The target is the fimbrial-type adhesion domain-containing protein from Acinetobacter, possibly one domain of it: MKNKFLFGLLLLSSTSTFAMIDQEGVIHLSGYIYSATCELDINNQGPKDVGVNMGRYPTSSFSKIGDEVGGEGGFGDIKVSLKNCPATGDLAVSFNGSTVAGNNEILSLDQAATGDTAQGLGVHIYSDNDLSKPLNLDGSQAIKTTVTNSAEHEEGFVARYVSTAETVESGEANATLNFRVTYK

The starting binder, a 65-residue miniprotein and the first template, is: QELVPDARYRIKLFGYIGDDDDEEIMNKLFKKYGNGNPTYEEWLKIMREFRRERRRRRRRRRRRQ

This is the structural model for those sequences.
């Protein structure tokens, strides 16, 4: 719109306050999934592939099987938001991915095309409501919540790396997790 | 009202487990992209550049030996 900035400049007589609005490349994504007013959104990234930054950690963060790292300071956060949905309903969330053989609570890492995948670890997912028990990641566990009298609701989860061997080898530590959400 | 009874999405978890040799390269790249908190697309760029730089360092070491 050719005239839009002229209006802003005149109104701001002292004035480059709106330039601060322009300073950051922030990607805000919203999903439109269910009705004209009801939205499901994951980490403000919309309904397509959601990226979750797990962070970077040294191999020395792990000394024995079962050591965990990450899931702090916003790293590993997975937030499922309902906005402008019916104020009462039953929410169910489940996670499904490729799990470590013999352990449906540990998500396997993706194999890097270059062959440079970190070894001896996987990923745990927790509900923010119980950080002591990893979720099943084989699709069999539904995390259920009854939403009452709120048009806005959020369920929080967190991902952490977990060692599966005494020695963890450096590399890319990426994983793919499918999730399923229902609200009725 | 239409509620989706079965919505399915993919989550791409991305991260790196490193050692001391990787830290200098990674710190430089993370400053260049996302100021320490890259998006997934920026992460893909970081990883392409990281692998390229590691290959260059290996070639230099082999030529000196």
């Amino acid at each position: 719109m050719k005239n839009k900035f002229l209006f802003g400049l005149l109104l701001l007589s002292s004035t480059s306050t709106f330039a601060m609005i322009d300073q950051e490349g922030v990607i805000h994504l919203s999903g439109y999934i269910y009705s004209a007013t009801c939205e499901l959104d994951i980490n403000n990234q919309g309904p397509k592939d959601v990226g979750v930054n797990m962070g970077r950690y040294p191999t020395s963060s792990f000394s024995k099987i079962g050591d965990e790292v990450g899931g702090e300071g916003g790293f590993g956060d997975i937030k499922v938001s309902l906005k402008n949905c019916p104020a009462t309903g039953d929410l169910a969330v489940s996670f499904n991915g490729s799990t470590v053989a013999g352990n449906n609570e540990i998500l396997s890492l993706d194999q890097a095309a270059t062959g440079d995948t970190a070894q001896g670890l996987g990923v745990h997912i927790y509900s923010d409501n119980d950080l002591s028990k990893p979720l099943n990641l084989d699709g069999s566990q539904a995390i259920k919540t009854t939403v009452t009298n709120s048009a806005e609701h959020e369920e929080g989860f967190v991902a952490r790396y977990v060692s599966t061997a005494e020695t963890v080898e450096s590399g890319e530590a990426n994983a793919t997790l499918n999730f399923r959400v229902t609200y009725k | 009202q239409e509620l989706v009874p079965d919505a399915r999405y993919r989550i791409k978890l991305f991260g790196y487990i490193g050692d001391d040799d990787d830290e200098e390269i990674m710190n430089k790249l993370f400053k260049k992209y996302g100021n320490g908190n890259p998006t997934y697309e920026e992460w893909l760029k970081i990883m392409r550049e990281f692998r390229r730089e590691r290959r260059r360092r290996r070639r230099r070491r082999r030529r000196r030996q």

The structures here, and the effects read from their interfaces, all come from computation; none was measured.

### Variant 1: position 3

This variant put isoleucine in place of Leu3, in the loop before the binder's first strand. Leu3 had rested against the target's Lys184. Predicted binding was essentially unchanged, and the template stayed as it was. Ile3 moved to light contact with target Ile33, Tyr34 and Ser35. The two side chains are similar in size and greasiness, which probably explains the small effect.

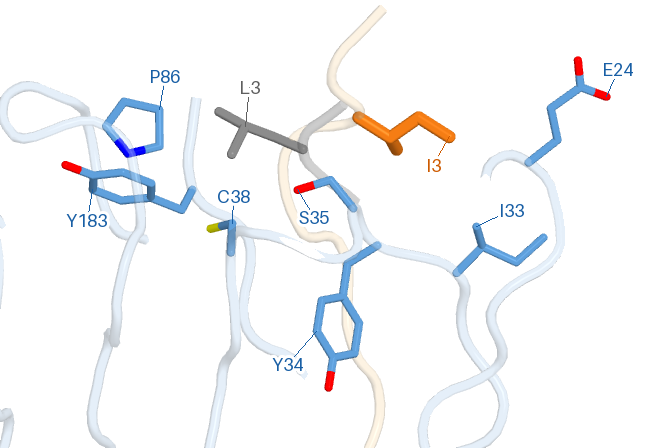
Isoleucine in place of Leu3, with the old side chain gray, the new one orange and target residues including Ile33, Tyr34 and Tyr183 blue. Here and below, any dashes link polar atoms that lie close in one sampled model; some don't hold up in repeat predictions, and the text doesn't count them.

### Variant 2: position 14

Here isoleucine took the place of Phe14, at the end of the first strand. The phenylalanine ring had covered target Gly51, Val52 and Asn53, while its backbone paired with Val52 and Met54. The variant was inferior by the score, so Phe14 was kept. Ile14 held both backbone hydrogen bonds but touched Asn174 instead of the Gly51–Asn53 stretch. The likely loss is the broad aromatic surface, which a smaller side chain cannot replace.

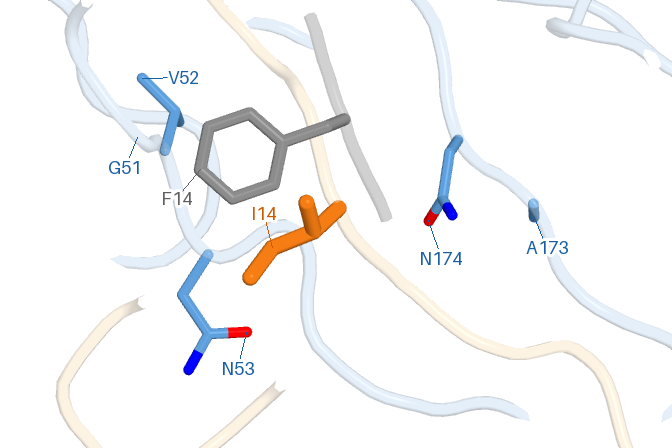
Isoleucine in place of Phe14, beside target Gly51, Val52, Asn53 and Asn174.

### Variant 3: positions 6, 10, 15 and 16

Four swaps came together: serine in place of Asp6, glutamate in place of Arg10, histidine in place of Gly15 and glycine in place of Tyr16. Asp6 had a salt bridge with target Arg180, and Arg10 had one with Asp49. The backbone of Gly15 bonded to Ala173, Tyr161 and Asn174, and Tyr16 lay against Gly171 and Glu172. The combination was predicted to be severely damaging, and the template was retained. The model no longer placed the binder reliably, so there are no new contacts to read. Glu10 would probably repel Asp49, but the four effects cannot be separated.

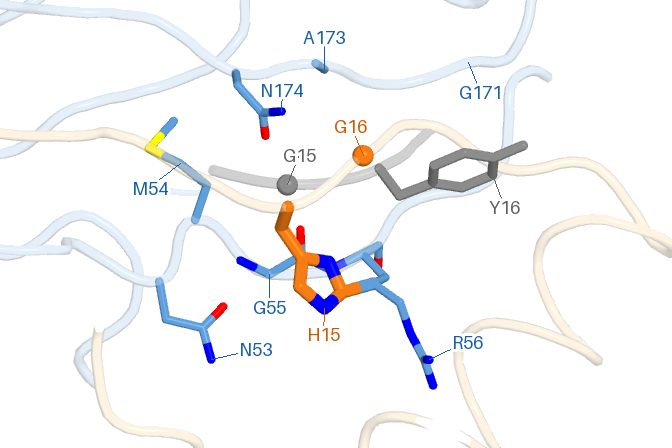
Histidine in place of Gly15 and glycine in place of Tyr16, near target Gly55, Arg56, Gly171 and Ala173.

### Variant 4: position 9

Alanine replaced Tyr9, in the first strand. The tyrosine had reached target Leu40, Pro47 and Phe179, with a backbone pairing to Phe179. The swap was predicted to be tolerated, with no real change in score, and Tyr9 remained in the template. Ala9 kept the backbone pairing and some contact with Phe179, but lost Leu40 and Pro47. The retained pairing may account for much of this tolerance.

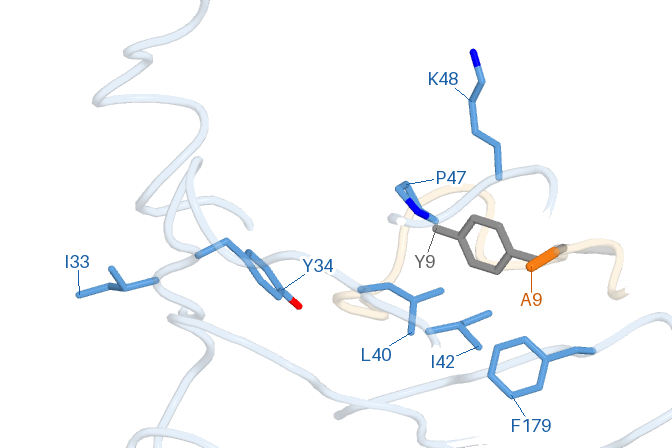
Alanine in place of Tyr9, near target Leu40, Ile42, Pro47 and Phe179.

### Variant 5: positions 12 and 15

Leucine went in at two places, replacing Lys12 in the first strand and Gly15 in the loop after it. Lys12 had a side-chain hydrogen bond to target Thr176 and backbone pairing with Val50 and Val52; Gly15 made the backbone bonds described above. Predicted affinity fell sharply, and neither swap was carried forward. Again the model gave no dependable placement. A bulky side chain at position 15 may not fit where glycine sat, though the pair was not tested apart.

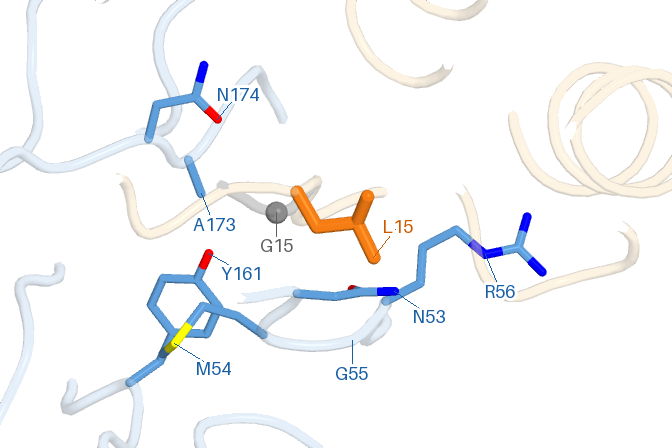
Leucine in place of Gly15, near target Met54, Gly55, Tyr161, Ala173 and Asn174.

### Variant 6: positions 2 and 4

Lysine replaced Glu2 and leucine replaced Val4, both near the binder's start. Glu2 had no lasting contact with the target, and Val4 only grazed Thr182 and Tyr183. Predicted binding did not change appreciably, and the template stood. Lys2 now lay against target Tyr32 and Tyr34, and Leu4 against Cys38, Glu39 and Tyr183. Elsewhere, Arg10 lost its salt bridge with Asp49, which may have offset these additions.

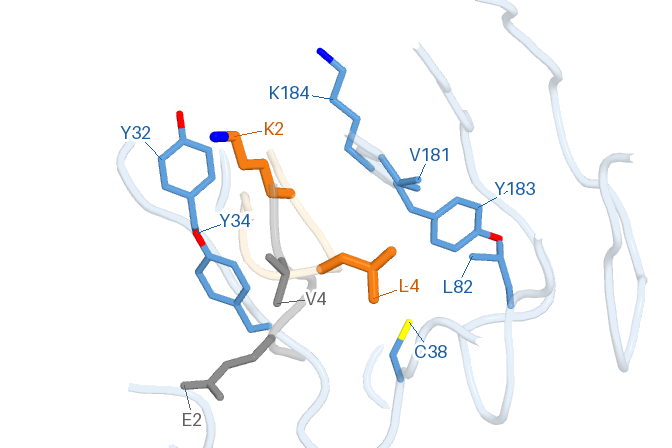
Leucine in place of Val4 and lysine in place of Glu2, near target Tyr32, Tyr34, Cys38 and Tyr183.

### Variant 7: position 2

Alanine was tried in place of Glu2, which still had no steady partner on the target. By the score the variant was level with the template, which was left alone. Ala2 made only slight contact with target Tyr34. With little there to lose, removing the charge was expected to matter little.

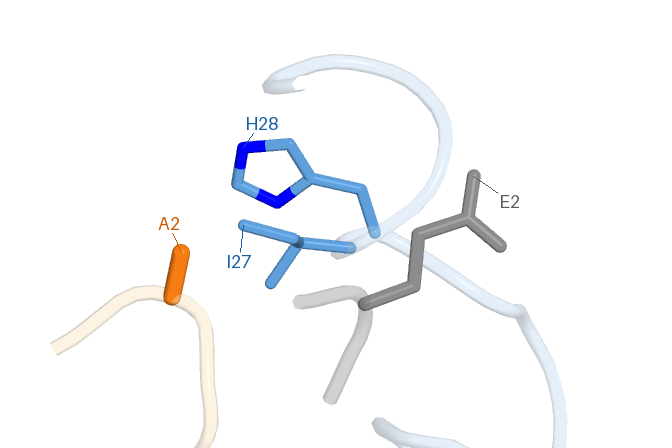
Alanine in place of Glu2, with target Ile27 and His28 nearby.

### Variant 8: position 12

Threonine replaced Lys12, whose side chain had hydrogen-bonded to target Thr176 and whose backbone paired with Val50 and Val52. This variant was superior by the score and became the new template. Thr12 kept both backbone pairings but gave up the bond to Thr176. Away from the swap, the binder's Arg51 gained a hydrogen bond to target Thr114. The contacts do not clearly explain the gain, but they suggest that lysine's long, charged side chain was not needed here.

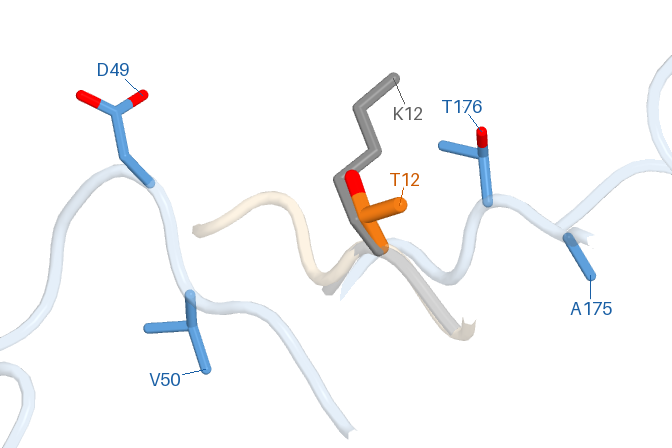
Threonine in place of Lys12, near target Asp49, Val50, Ala175 and Thr176.

### Variant 9: positions 8, 14, 38 and 54

Four swaps were combined on the Thr12 template: tyrosine in place of Arg8, glutamine in place of Phe14, tyrosine in place of Pro38 and glutamine in place of Arg54. Arg8 sat against the like-charged target Arg180, Phe14 covered Gly51 to Asn53, Pro38 touched Asn53 lightly, and Arg54 had a salt bridge with Asp116. Predicted binding was reduced, and none of the four was kept. Gln14 held its backbone pairing but lost the ring's contacts, and Gln54 had no steady partner. Losing an aromatic surface and a charge pair probably contributed, in unknown shares.

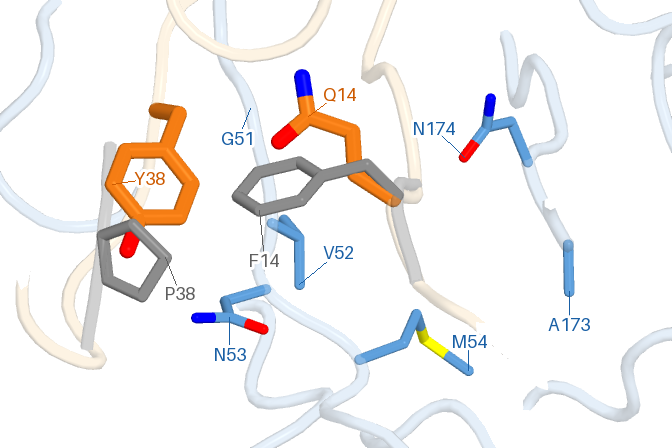
Glutamine in place of Phe14 and tyrosine in place of Pro38, near target Gly51, Val52 and Asn53.

### Variant 10: positions 3, 4, 8 and 18

This variant had proline in place of Leu3, glycine in place of Val4, serine in place of Arg8 and alanine in place of Gly18. In the template, Leu3 met target Tyr32 and Ile33, Val4 met Tyr34 and Tyr183, Arg8 faced Arg180, and the backbone of Gly18 paired with Tyr57 and Thr59. The set was predicted to be tolerated, without a meaningful gain, and the template was unchanged. The first three new residues made only light contacts, while Ala18 kept both pairings. The binder's Pro5 picked up contacts with Cys38 and Tyr183, which may have compensated.

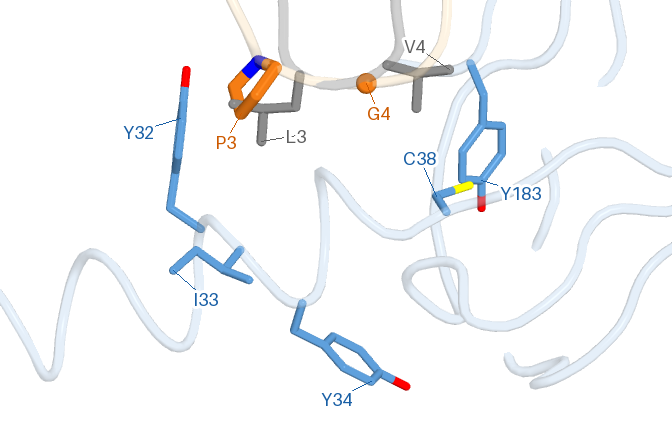
Proline in place of Leu3 and glycine in place of Val4, near target Tyr32, Ile33, Tyr34 and Tyr183.

### Variant 11: positions 4 and 18

Proline replaced Val4, and alanine again replaced Gly18. Val4 had rested on target Tyr34 and Tyr183, and Gly18 made its two backbone pairings. Predicted affinity was about level, so neither swap was adopted. Pro4 shifted to faint contact with Leu29, and Ala18 again preserved the pairing with Tyr57 and Thr59. The small alanine side chain seems to fit at position 18 without disturbing the backbone.

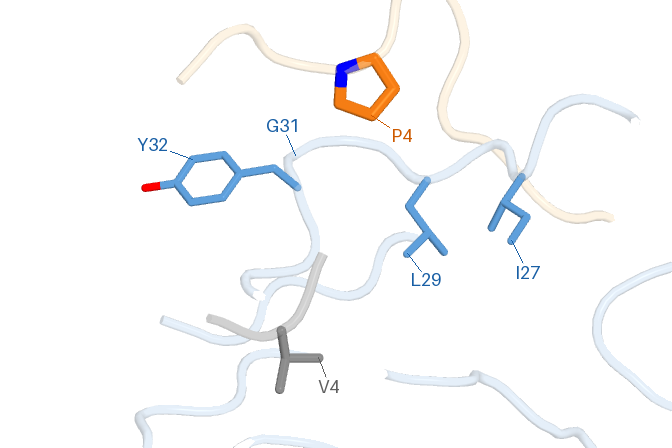
Proline in place of Val4, with target Ile27, Leu29, Gly31 and Tyr32 nearby.

### Variant 12: positions 14, 17, 36 and 54

Leucine replaced both Phe14 and Ile17, glutamate replaced Gly36, and lysine replaced Arg54. Ile17 filled a largely greasy patch that included target Tyr57, Leu121 and Tyr161; Gly36 only brushed Asn53; Phe14 and Arg54 had the contacts already described. The combination was far inferior by the score, and the template was kept. Glu36 formed a salt bridge with target Arg56, but Leu14 lost the Gly51–Asn53 surface and Lys54 lost Asp116. Those losses probably outweighed the new charge pair, though no single swap can be blamed.

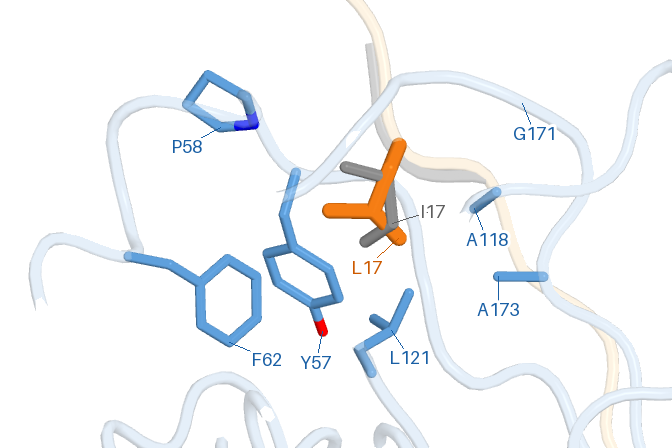
Leucine in place of Ile17, near target Tyr57, Phe62, Ala118, Leu121 and Gly171.

### Variant 13: position 9

Asparagine took the place of Tyr9, which touched target Leu40, Ile42, Pro47 and Phe179. The swap was predicted to be neutral, and the tyrosine stayed. Asn9 kept its backbone pairing and contact with Phe179 but lost the other three residues. As with alanine, the preserved pairing may have limited the cost.

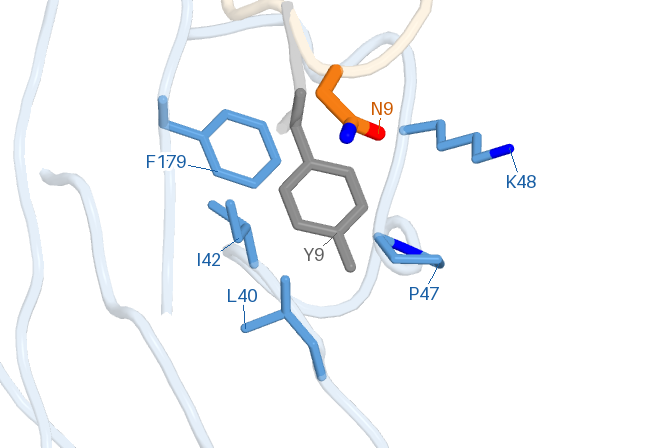
Asparagine in place of Tyr9, near target Leu40, Ile42, Pro47 and Phe179.

### Variant 14: positions 18 and 30

Proline replaced Gly18, and tyrosine replaced Phe30 in the first helix. Gly18 offered only backbone pairing with target Tyr57 and Thr59, while Phe30 lay against Arg56. The pair was predicted to be advantageous, and both swaps entered the template. Pro18 gained contact with target Tyr57 and Pro58, keeping the Thr59 pairing but not the one to Tyr57. Tyr30 still covered Arg56. The added greasy surface at position 18 is a plausible source of the gain, but the swaps were not separated.

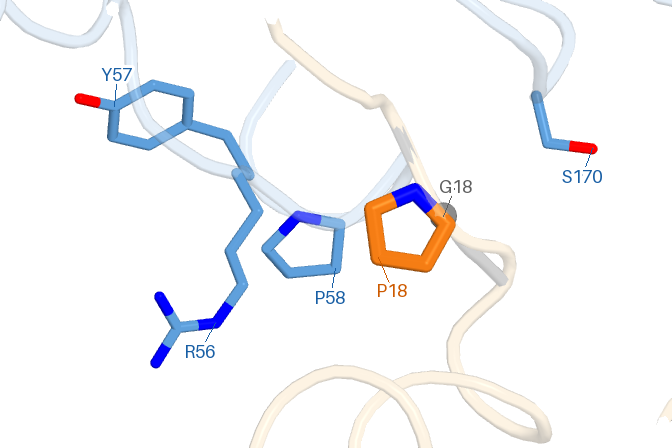
Proline in place of Gly18, near target Arg56, Tyr57, Pro58 and Ser170.

### Variant 15: positions 6, 9, 10 and 13

Lysine replaced Asp6, arginine replaced Tyr9, glutamine replaced Arg10 and tryptophan replaced Leu13, all in the first strand. Asp6 had its salt bridge with target Arg180, Tyr9 met Ile42 and Phe179, Arg10 met Thr176, and Leu13 sat among Val52, Met54, Val123 and Ala175. Predicted binding was greatly reduced, and the template held. The binder could not be placed with confidence. Lys6 would probably repel Arg180, and tryptophan may be too large for leucine's site, but the cause remains unresolved.

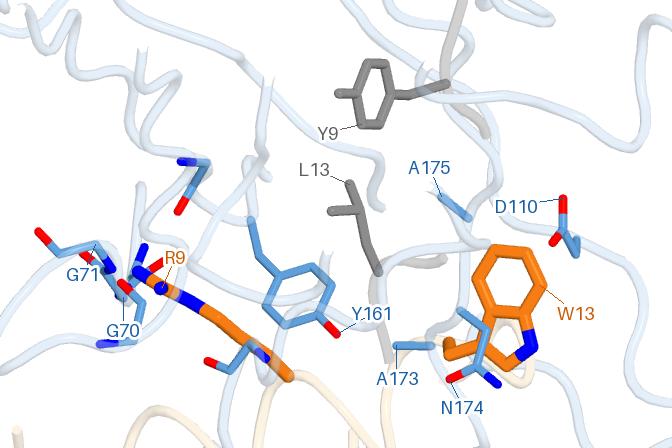
Tryptophan in place of Leu13 and arginine in place of Tyr9, with target Met54, Phe75, Tyr161 and Ala175 nearby.

### Variant 16: position 5

Leucine replaced Pro5, a loop residue resting on target Tyr34. The score was nearly the same, and Pro5 was retained. Leu5 reached Leu40 and gained a backbone pairing with Tyr183. Meanwhile, the binder's Arg10, Ile11 and Leu13 each lost a contact, which may have cancelled the benefit.

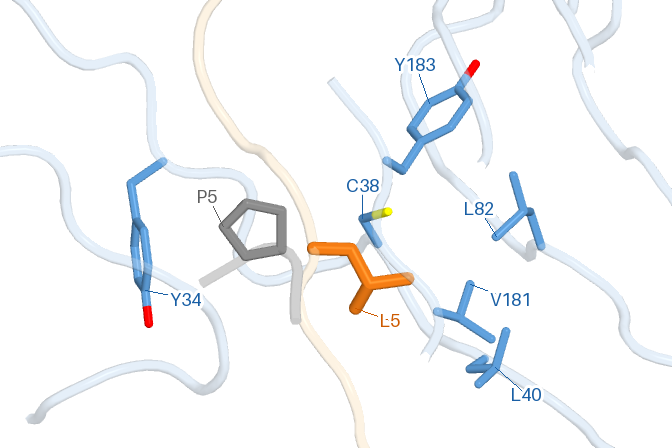
Leucine in place of Pro5, near target Tyr34, Cys38, Leu40 and Tyr183.

### Variant 17: positions 8, 26, 29 and 36

Serine replaced Arg8, leucine replaced Met26, valine replaced Leu29 and glutamate replaced Gly36. Arg8 faced target Arg180, Met26 rested on Arg56, Leu29 had no steady partner, and Gly36 only skimmed Asn53, Arg56 and Phe75. The set was expected to enhance affinity, and all four swaps joined the template. Ser8 touched Phe179 and Arg180 lightly, Leu26 stayed on Arg56, and Glu36 formed a salt bridge with Arg56. Relieving one like-charge contact and adding an opposite-charge pair probably helped, though the shares are unknown.

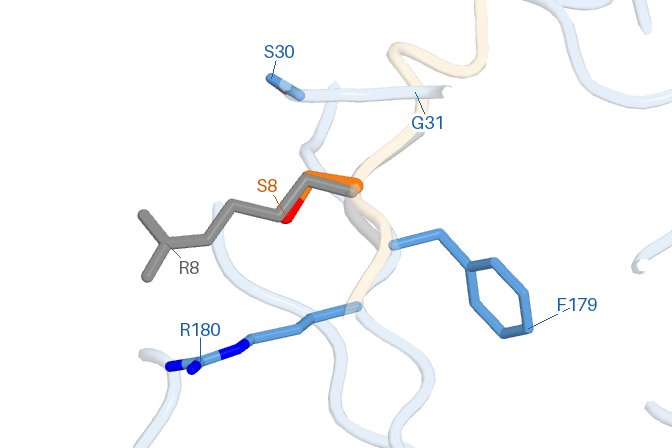
Serine in place of Arg8, near target Phe179 and Arg180.

### Variant 18: positions 5, 9, 10 and 18

Leucine replaced Pro5, serine replaced Tyr9, asparagine replaced Arg10 and alanine replaced Pro18. Pro5 met target Tyr183, Tyr9 spanned Leu40 to Lys48 and Phe179, Arg10 had a salt bridge with Asp49, and Pro18 covered Tyr57 and Pro58. Predicted affinity neither rose nor fell noticeably, and the template remained. Ser9 bonded to the backbone of Pro47 and Lys48, while Asn10 kept only its pairing with Val50. New polar and backbone bonds may have balanced the lost surface and charge pair.

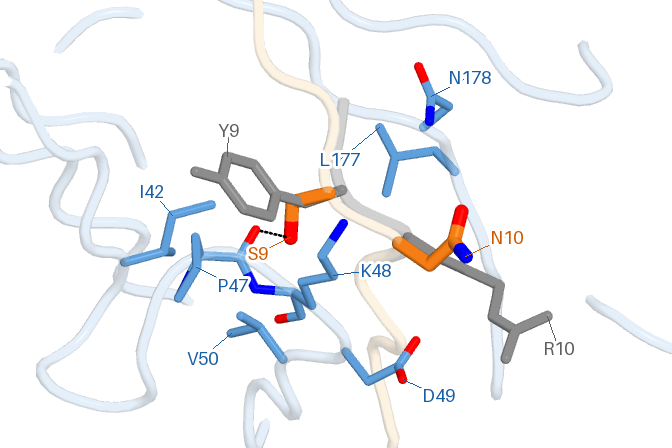
Serine in place of Tyr9 and asparagine in place of Arg10, near target Pro47, Lys48, Asp49 and Val50.

### The best design

The best design was the template set by variant 17, predicted to be far superior to the starting binder: QELVPDASYRITLFGYIPDDDDEEILNKVYKKYGNENPTYEEWLKIMREFRRERRRRRRRRRRRQ

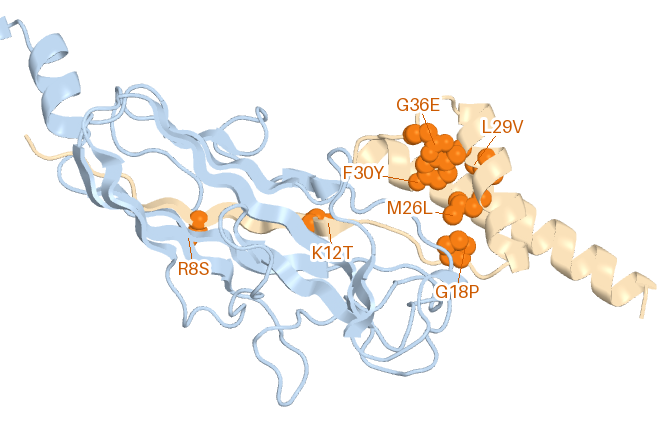
The whole complex, with the target pale blue, the binder pale orange and side chains that differ from the start shown as orange spheres.

### What this target wants from a binder

The predictions favor a first strand, residues 6 to 14, that pairs its backbone with the target's Val50–Met54 and Ala175–Val181 stretches. Greasy side chains suit positions 11, 13 and 17. Position 14 wants phenylalanine: isoleucine alone was worse, and leucine and glutamine appeared only in losing combinations. Position 12 does well with threonine. Position 9 is forgiving, since alanine and asparagine were each tolerated alone.

Charges should oppose the target's: Asp6 toward Arg180, Glu36 toward Arg56, and Arg51 and Arg54 toward Asp116. Arg10 pairs with Asp49, but asparagine there was tolerated in a combination. Serine at position 8 is a reasonable choice beside Arg180. Position 18 accepts alanine, and proline there adds contact with Tyr57 and Pro58.

The safer course is to keep Gly15 and to avoid reversing the charge at positions 6 or 10, although those warnings rest on combined swaps. Positions 2 to 5 offer little leverage, as every change tried there left the prediction about level.